Designing a nanobody against a DUF4810 protein

The target is a DUF4810 domain-containing protein from Gammaproteobacteria. The site is mostly helical, with nonpolar patches set among glutamates and lysines.

Target sequence: MKRITLIALAISTLSGCVNVSESGYYWGDYSHSYYSYLQEPSKENISEHYEVLMSIVETSDIEKLKVPAGIYAELGYMHSKKGEYDAAIAFYNKEIELYPESTVLIGTLIKQLKEQTPTNQVTETNEQQS

Starting nanobody: EVQLVESGGGLVQPGGSLRLSCAASGVIIYTYDIGWFRQAPGKGREFVATHESGIVDDRTNYADSVKGRFTISRDNAGNSVYLQMNSLRAEDTAVYYCLFTRTSRYYPSLSYDYWGQGTQVTVSS

Here is the predicted structure of the unmutated complex.
């Protein structure tokens, strides 16, 4: 639905309640939280950065803005680090849906997670073709 | 659309056990805090248990009346939530509701609550 996406992008530049980049994206406190997380990945900084990422997703939905590239991918990565592989894959799929140009890279990450899932592939041992 | 369906309620003797389930669709439960609440006849809805999904670590909280007897958990696929209820007592008789909630620290108006329809638990002495 490209026409709907273009309409949503145009509408997002008219939102008055939040700071929106010139390209029509809401970034919130991303720059600060990301830098703090990289400088010192404490429990506190990891949790703050995750909350900022989720706030970007939620605020973008409310303001009818497109979620910026990479936000869903970072959420996926953080869940993968926690061992929540189904959640990680779900977020990675949202990234591919919004940004199909990332399919090869994100698809590789999805494949790696599926290969790390222990014994779930054992349920496929009854498939003579795998 | 987010939908929550509770199951696993029923009639049980005192000292018995039940496992309640809450199946979610339209949401990834790892991005929500999860709660169980109950409402006994003629009473208000009361807190039972929560699971707060933190990216670093999870936290669980229980009402004092159920500590040590009830355990909240979720499945590995992340779309179902459970309440294991052991050593049931007559006072546990209630309709049990699951709650999925999101509280935004930066935007309190972004908070969401999704309630299930409830499942009846009856502990007959």
């Amino acid at each position: 639905m490209k026409r709907i996406t273009l309409i949503a992008l145009a509408i997002s530049t008219l939102s008055g309640c939040v700071n929106v980049s010139e390209s029509g994206y809401y970034w919130g406190d991303y720059s600060h939280s990301y830098y703090s997380y990289l400088q010192e990945p404490s429990k506190e900084n990891i949790s703050e950065h995750y909350e900022v990422l989720m706030s970007i997703v939620e605020t973008s939905d409310i303001e009818k803005l497109k979620v910026p590239a990479g936000i869903y991918a970072e959420l996926g990565y953080m869940h993968s680090k926690k061992g929540e592989y189904d959640a990680a894959i779900a977020f990675y799929n949202k990234e591919i849906e919004l940004y199909p140009e990332s399919t090869v890279l994100i698809g590789t990450l999805i494949k790696q997670l599926k290969e790390q899932t222990p014994t779930n592939q054992v349920t496929e041992t009854n498939e003579q073709q795998s | 659309e987010v939908q929550l369906v509770e199951s696993g309620g029923g009639l049980v003797q005192p000292g018995g056990s039940l496992r309640l389930s809450c199946a979610a669709s339209g949401v990834i439960i790892y991005t929500y805090d999860i709660g169980w609440f109950r409402q006994a006849p003629g009473k208000g809805r009361e807190f039972v248990a929560t699971h707060e999904s933190g990216i670093v670590d999870d936290r669980t909280n229980y009402a004092d009346s159920v500590k040590g007897r009830f355990t909240i958990s979720r499945d590995n696929a992340g779309n179902s939530v459970y309440l294991q209820m052991n050593s049931l007592r007559a006072e546990d008789t209630a309709v049990y509701y699951c709650l999925f909630t999101r509280t935004s620290r930066y935007y309190p108006s972004l908070s969401y609550d999704y309630w299930g329809q409830g499942t009846q638990v009856t502990v007959s002495s």

All structures and binding outcomes here are computed, with no measurement behind them. Residues are numbered sequentially along each chain, not by an antibody scheme. Each variant makes swaps in the binder and is compared with the parent sequence, the best design so far.

1. What happens with tyrosine 30 to phenylalanine in CDR1, plus serine 104 to threonine and leucine 110 to aspartate in CDR3? Prediction: The variant binds much more weakly in the model. Tyr30 originally lies against target Glu84 and Ala87, and Leu110 against target Glu58 and Ile62. Aspartate might repel Glu58, but there is no reliable structure to check.

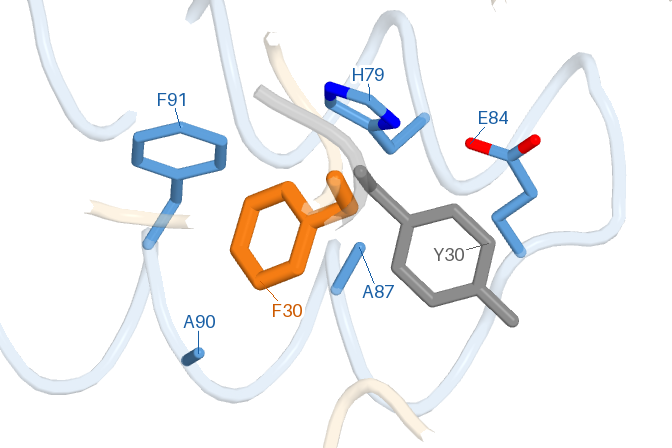
Tyrosine 30 to phenylalanine near target Glu84 and Ala87, with the old side chain gray, the new one orange and target residues blue. Each close-up shows one of several predicted models, with close polar atoms joined by dashes; some don't hold up in repeat predictions, and the text doesn't count them.

2. How does tyrosine 30 to glutamine fare with isoleucine 55 to valine in CDR2? Prediction: The pair is expected to reduce affinity sharply. In the parent, Ile55 nestles among target Ile46, Tyr50, Met78 and His79. Valine may underfill this patch, though the variant cannot be placed confidently and either swap could be responsible.

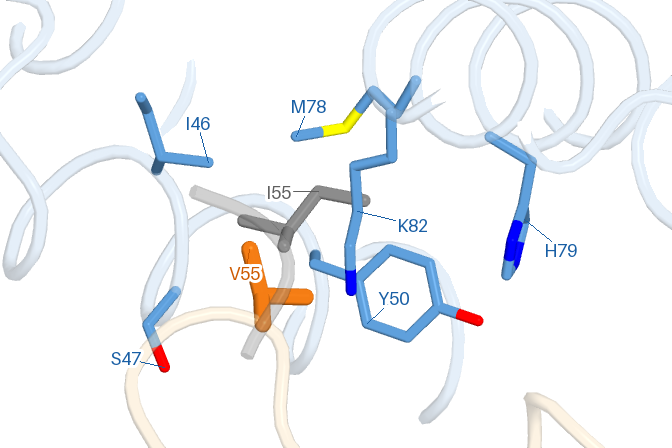
Isoleucine 55 to valine among target Ile46, Tyr50, Met78 and His79.

3. What does threonine 31 to serine do in CDR1? Prediction: It is predicted to be tolerated, without gain, so the parent stays. Thr31 rests on target Met54 and Phe91, whereas serine, a methyl group smaller, only grazes Tyr50 and Met54. The binder shifts and sheds other contacts, so the contacts do not explain the even result.

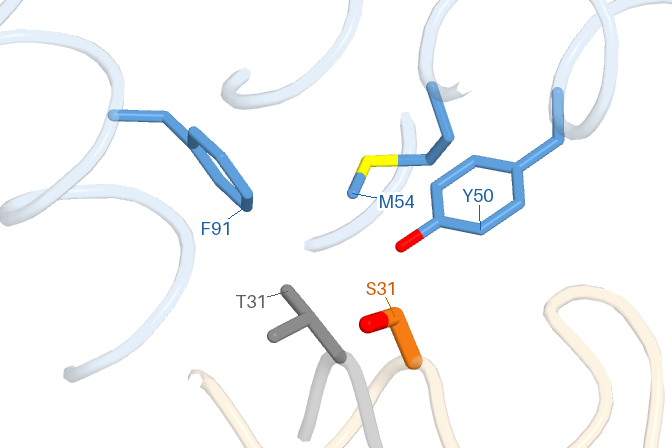
Threonine 31 to serine beside target Tyr50, Met54 and Phe91.

4. What about serine 53 to aspartate and glycine 54 to asparagine in CDR2, with tyrosine 107 to phenylalanine in CDR3? Prediction: Together they are predicted to be damaging. Ser53 and Tyr107 hardly reach the target in the parent, while Gly54 makes a backbone hydrogen bond to target Lys82. With no dependable model of the variant, the cause stays open.

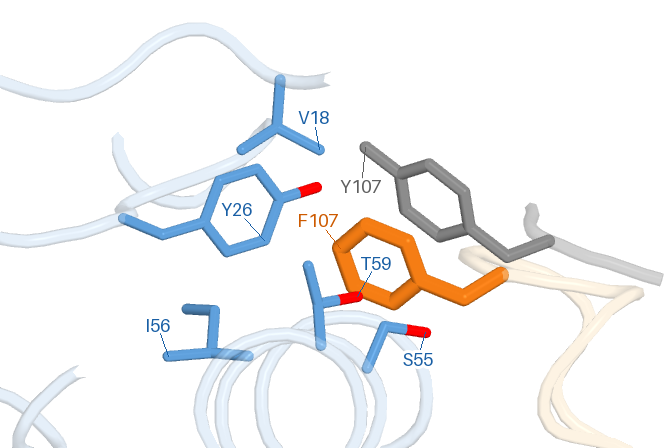
Tyrosine 107 to phenylalanine, laid onto the parent pose near target Val18 and Thr59.

5. What follows from threonine 31 to methionine, with arginine 102 to lysine and arginine 105 to histidine in CDR3? Prediction: Affinity is expected to fall. The parent's arginines form salt bridges with target Glu58 and Glu51, respectively. Mostly neutral histidine may give up the latter, but the variant's placement is uncertain.

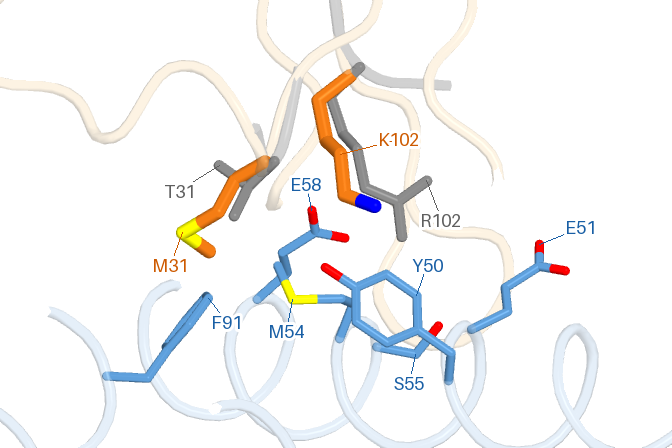
Threonine 31 to methionine and arginine 102 to lysine, laid onto the parent pose near target Met54, Glu58 and Phe91.

6. How does glycine 54 to aspartate fare alone? Prediction: This variant is predicted to bind more tightly and becomes the parent sequence. Asp54 keeps the backbone bond to target Lys82 and adds a hydrogen bond to target Ser47, plausibly a second anchor for CDR2. The pose shifts, bringing binder Ile28 onto target Phe91 and letting binder Tyr107 hydrogen-bond to target Glu63.

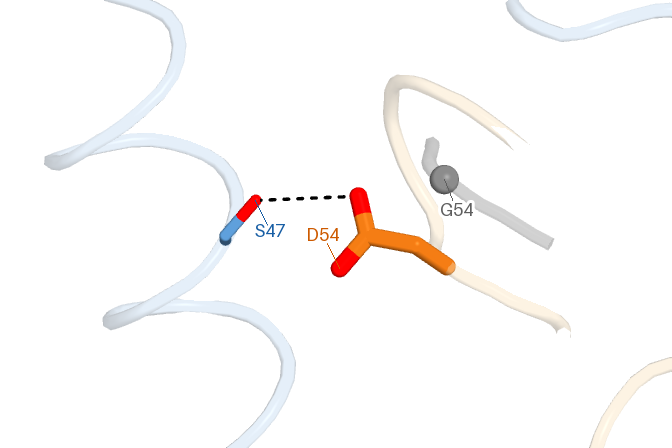
Glycine 54 to aspartate beside target Ser47.

7. What comes of aspartate 54 to leucine, arginine 102 to phenylalanine and tyrosine 106 to histidine? Prediction: The set is predicted to be severely damaging. No trustworthy structure emerges, but leucine's side chain cannot copy Asp54's bond to target Ser47, nor phenylalanine Arg102's salt bridges to target Glu51 and Glu58. Tyr106's contact with target Ser55 may also suffer.

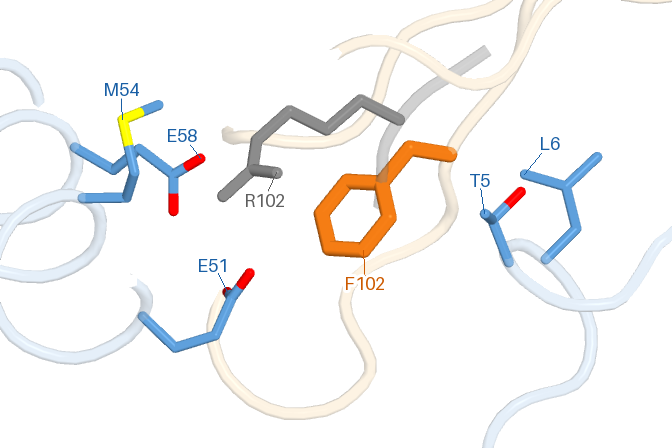
Arginine 102 to phenylalanine, laid onto the parent pose near target Glu51, Met54 and Glu58.

8. What if CDR3 takes serine 104 to asparagine, serine 109 to arginine and tyrosine 112 to lysine? Prediction: The swaps are expected to enhance affinity, and all three carry forward. Ser104 only brushes target Glu58, while Asn104 hydrogen-bonds to it in a shifted pose. Arg109 and Lys112 make no lasting contact, although their charge may suit this acidic surface. No single swap can take the credit.

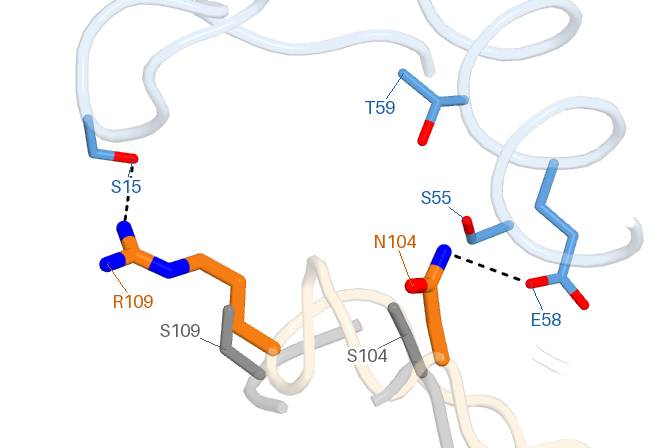
Serine 104 to asparagine and serine 109 to arginine near target Ser55 and Glu58, with the old binder laid onto the new pose.

9. Where do tyrosine 30 to phenylalanine, arginine 102 to tryptophan and lysine 112 to arginine lead? Prediction: The variant is predicted to bind more weakly. Phe30 trades target Glu84 for His79, and Arg112 reaches target Ile62. Trp102 leans on target Ser55 and Glu58 but loses both of arginine's salt bridges, while binder Ile28 slips off target Ala87 and Ala90. These losses may outweigh the new packing.

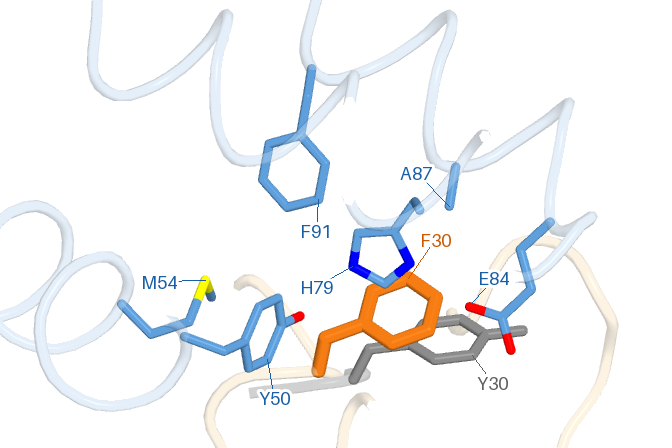
Tyrosine 30 to phenylalanine near target His79, Glu84 and Ala87, with the old binder laid onto the new pose.

10. What does isoleucine 55 to valine do by itself? Prediction: It is expected to reduce affinity greatly. Valine still meets target Ile46, Tyr50 and Met78 but no longer reaches His79. Such a cost for one carbon suggests that this largely nonpolar pocket needs to be filled closely.

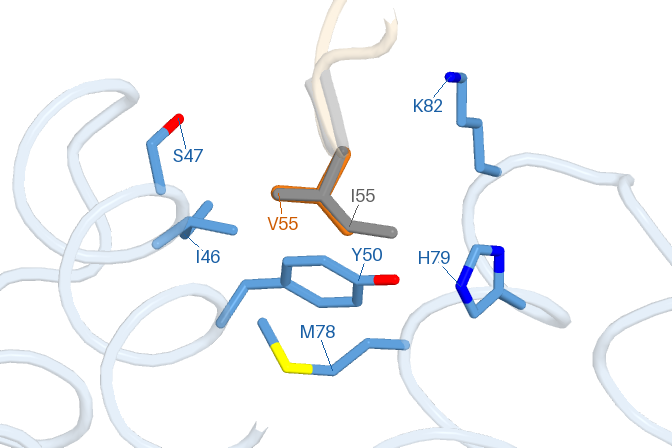
Isoleucine 55 to valine, with target Ile46, Tyr50, Met78 and His79.

11. How do tyrosine 30 to glycine and asparagine 104 to tryptophan work together? Prediction: They are predicted to be advantageous, and both join the parent sequence. Gly30 gives up tyrosine's packing, while Trp104 exchanges a hydrogen bond for broad contact with target Glu51, Met54, Ser55 and Glu58. Target Glu51 loses its salt bridge to binder Arg102 but gains backbone hydrogen bonds with binder Arg105 and Tyr106. The large ring plausibly helps by covering the helix face, though neither swap is tested alone.

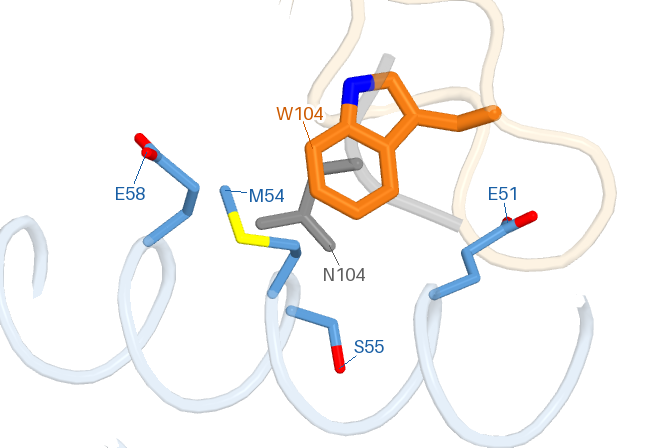
Asparagine 104 to tryptophan near target Glu51, Met54, Ser55 and Glu58, with the old binder laid onto the new pose.

12. What is the effect of isoleucine 28 to leucine in CDR1, with tyrosine 106 to methionine and leucine 110 to isoleucine? Prediction: Much weaker binding is expected. Met106 preserves tyrosine's contacts, and Ile110 adds target Ile62. Leu28, however, loses isoleucine's hold on target Ala87, Ala90, Phe91 and Lys94, and binder Arg74 loses its salt bridge to target Glu84. Side-chain shape at position 28 may therefore matter.

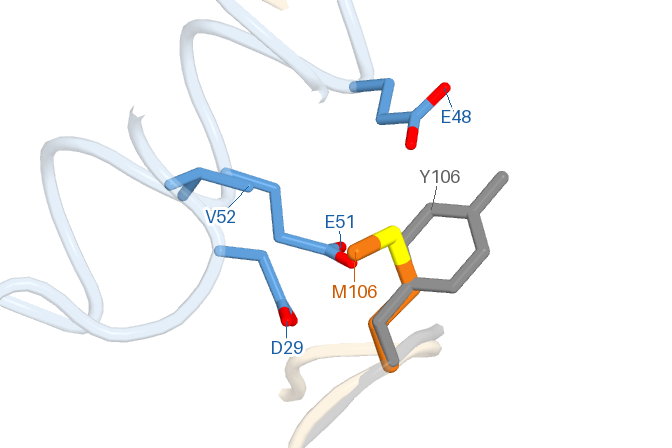
Tyrosine 106 to methionine beside target Glu48 and Glu51.

13. What about isoleucine 55 to valine, aspartate 58 to threonine and arginine 105 to leucine? Prediction: This combination is predicted to be highly damaging. As the binder shifts, Val55 loses target Tyr50, Met78 and His79, and Thr58 in CDR2 lacks aspartate's salt bridge to target Lys82. Leu105 retains the backbone bond to target Glu51. Valine's cost in variant 10 suggests it could account for much of the loss.

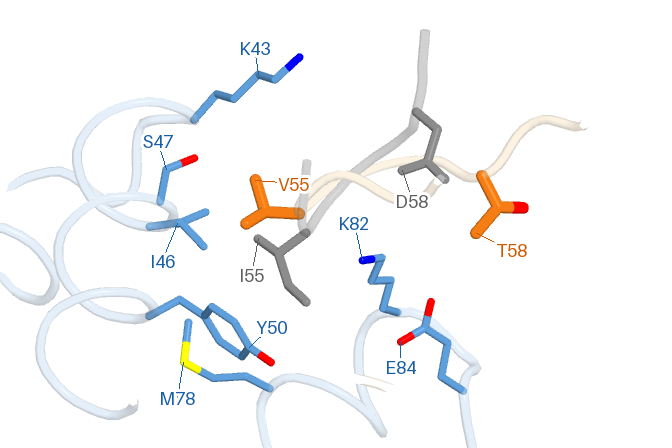
Isoleucine 55 to valine and aspartate 58 to threonine near target Ile46, Tyr50 and Lys82.

14. How does isoleucine 55 to arginine fare? Prediction: The variant is predicted to bind far more weakly. Arginine hydrogen-bonds to target His79 and pairs with target Glu84, but leaves Met78 and brings positive charge near the target's Lys82. Binder Asp54 also loses its bond to target Ser47. New polar contacts apparently cannot replace a snug nonpolar fit.

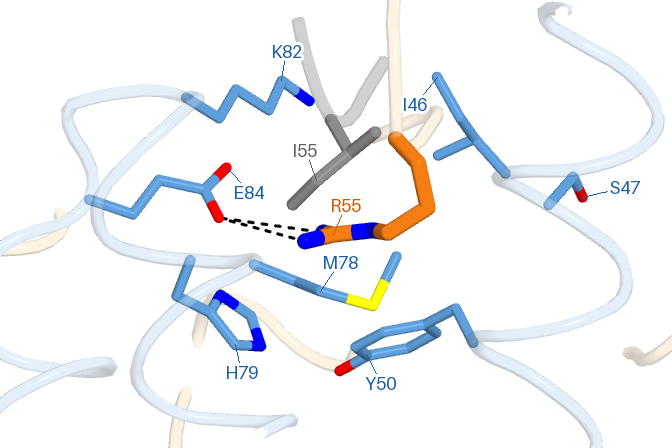
Isoleucine 55 to arginine among target Met78, His79, Lys82 and Glu84.

15. What results from valine 56 to isoleucine in CDR2, with arginine 102 to leucine and leucine 110 to arginine? Prediction: The swaps are expected to reduce affinity. Ile56 still touches target Lys43 and Ile46. Leu102 forfeits the salt bridge to target Glu58, while Arg110 forms one with target Asp61. The pose shifts, and binder Asp54, Ile55 and Trp104 all lose contacts, which may outweigh that gain.

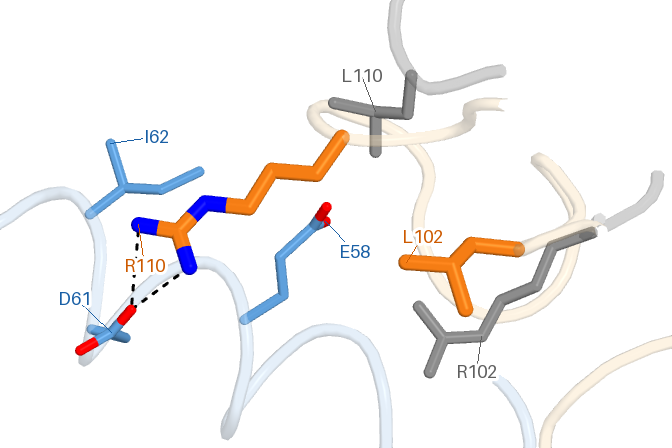
Leucine 110 to arginine and arginine 102 to leucine near target Glu58, Asp61 and Ile62, with the old binder laid onto the new pose.

16. What happens with isoleucine 28 to threonine and tyrosine 107 to glutamate? Prediction: A large drop in affinity is expected. Thr28 loses steady contact with the patch around target Phe91. Tyr107 hydrogen-bonds to target Asp29 and lies against target Glu51, Val52 and Ser55; glutamate keeps only the Ser55 packing and sets a like charge beside Asp29. Either swap could be costly.

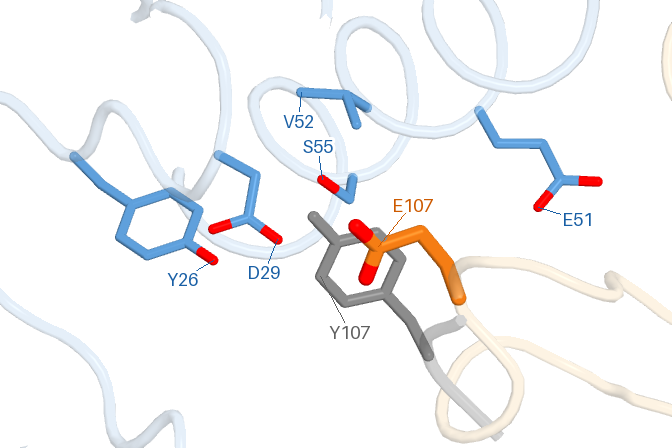
Tyrosine 107 to glutamate near target Asp29, Glu51, Val52 and Ser55.

The best design is variant 11, predicted to bind far more tightly than the start. It carries the new residues Gly30, Asp54, Trp104, Arg109 and Lys112.

Final nanobody: EVQLVESGGGLVQPGGSLRLSCAASGVIIGTYDIGWFRQAPGKGREFVATHESDIVDDRTNYADSVKGRFTISRDNAGNSVYLQMNSLRAEDTAVYYCLFTRTWRYYPRLSKDYWGQGTQVTVSS

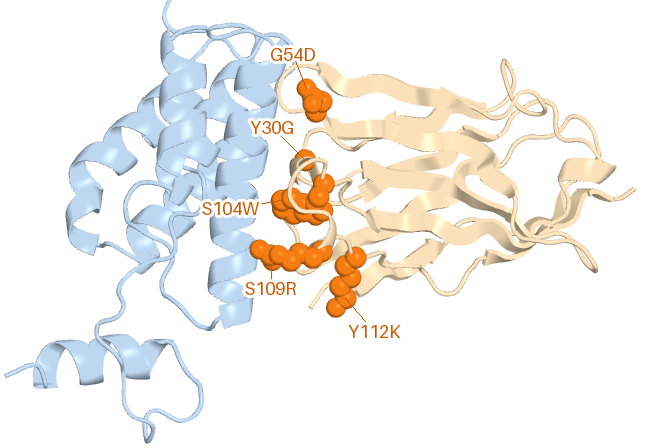
The final complex, with the target pale blue, the binder pale orange and side chains that differ from the start as orange spheres.

The predictions favor a binder that engages this target with all three CDRs. The clearest evidence, from single swaps, supports Ile55 in the pocket lined by target Ile46, Tyr50, Met78 and His79, and Asp54 bonding to target Ser47. Nearby, binder Asp57, Asp58 and framework Arg74 pair with target Lys43, Lys82 and Glu84, respectively.

Combined swaps suggest, less firmly, keeping binder Ile28 against the patch around target Phe91, a broad aromatic ring at 104, arginine at 102 for target Glu58, and tyrosine at 107 for target Asp29. The predictions argue against shrinking or charging binder position 55, and probably against replacing Ile28, removing salt bridges or placing acidic side chains beside the target's own.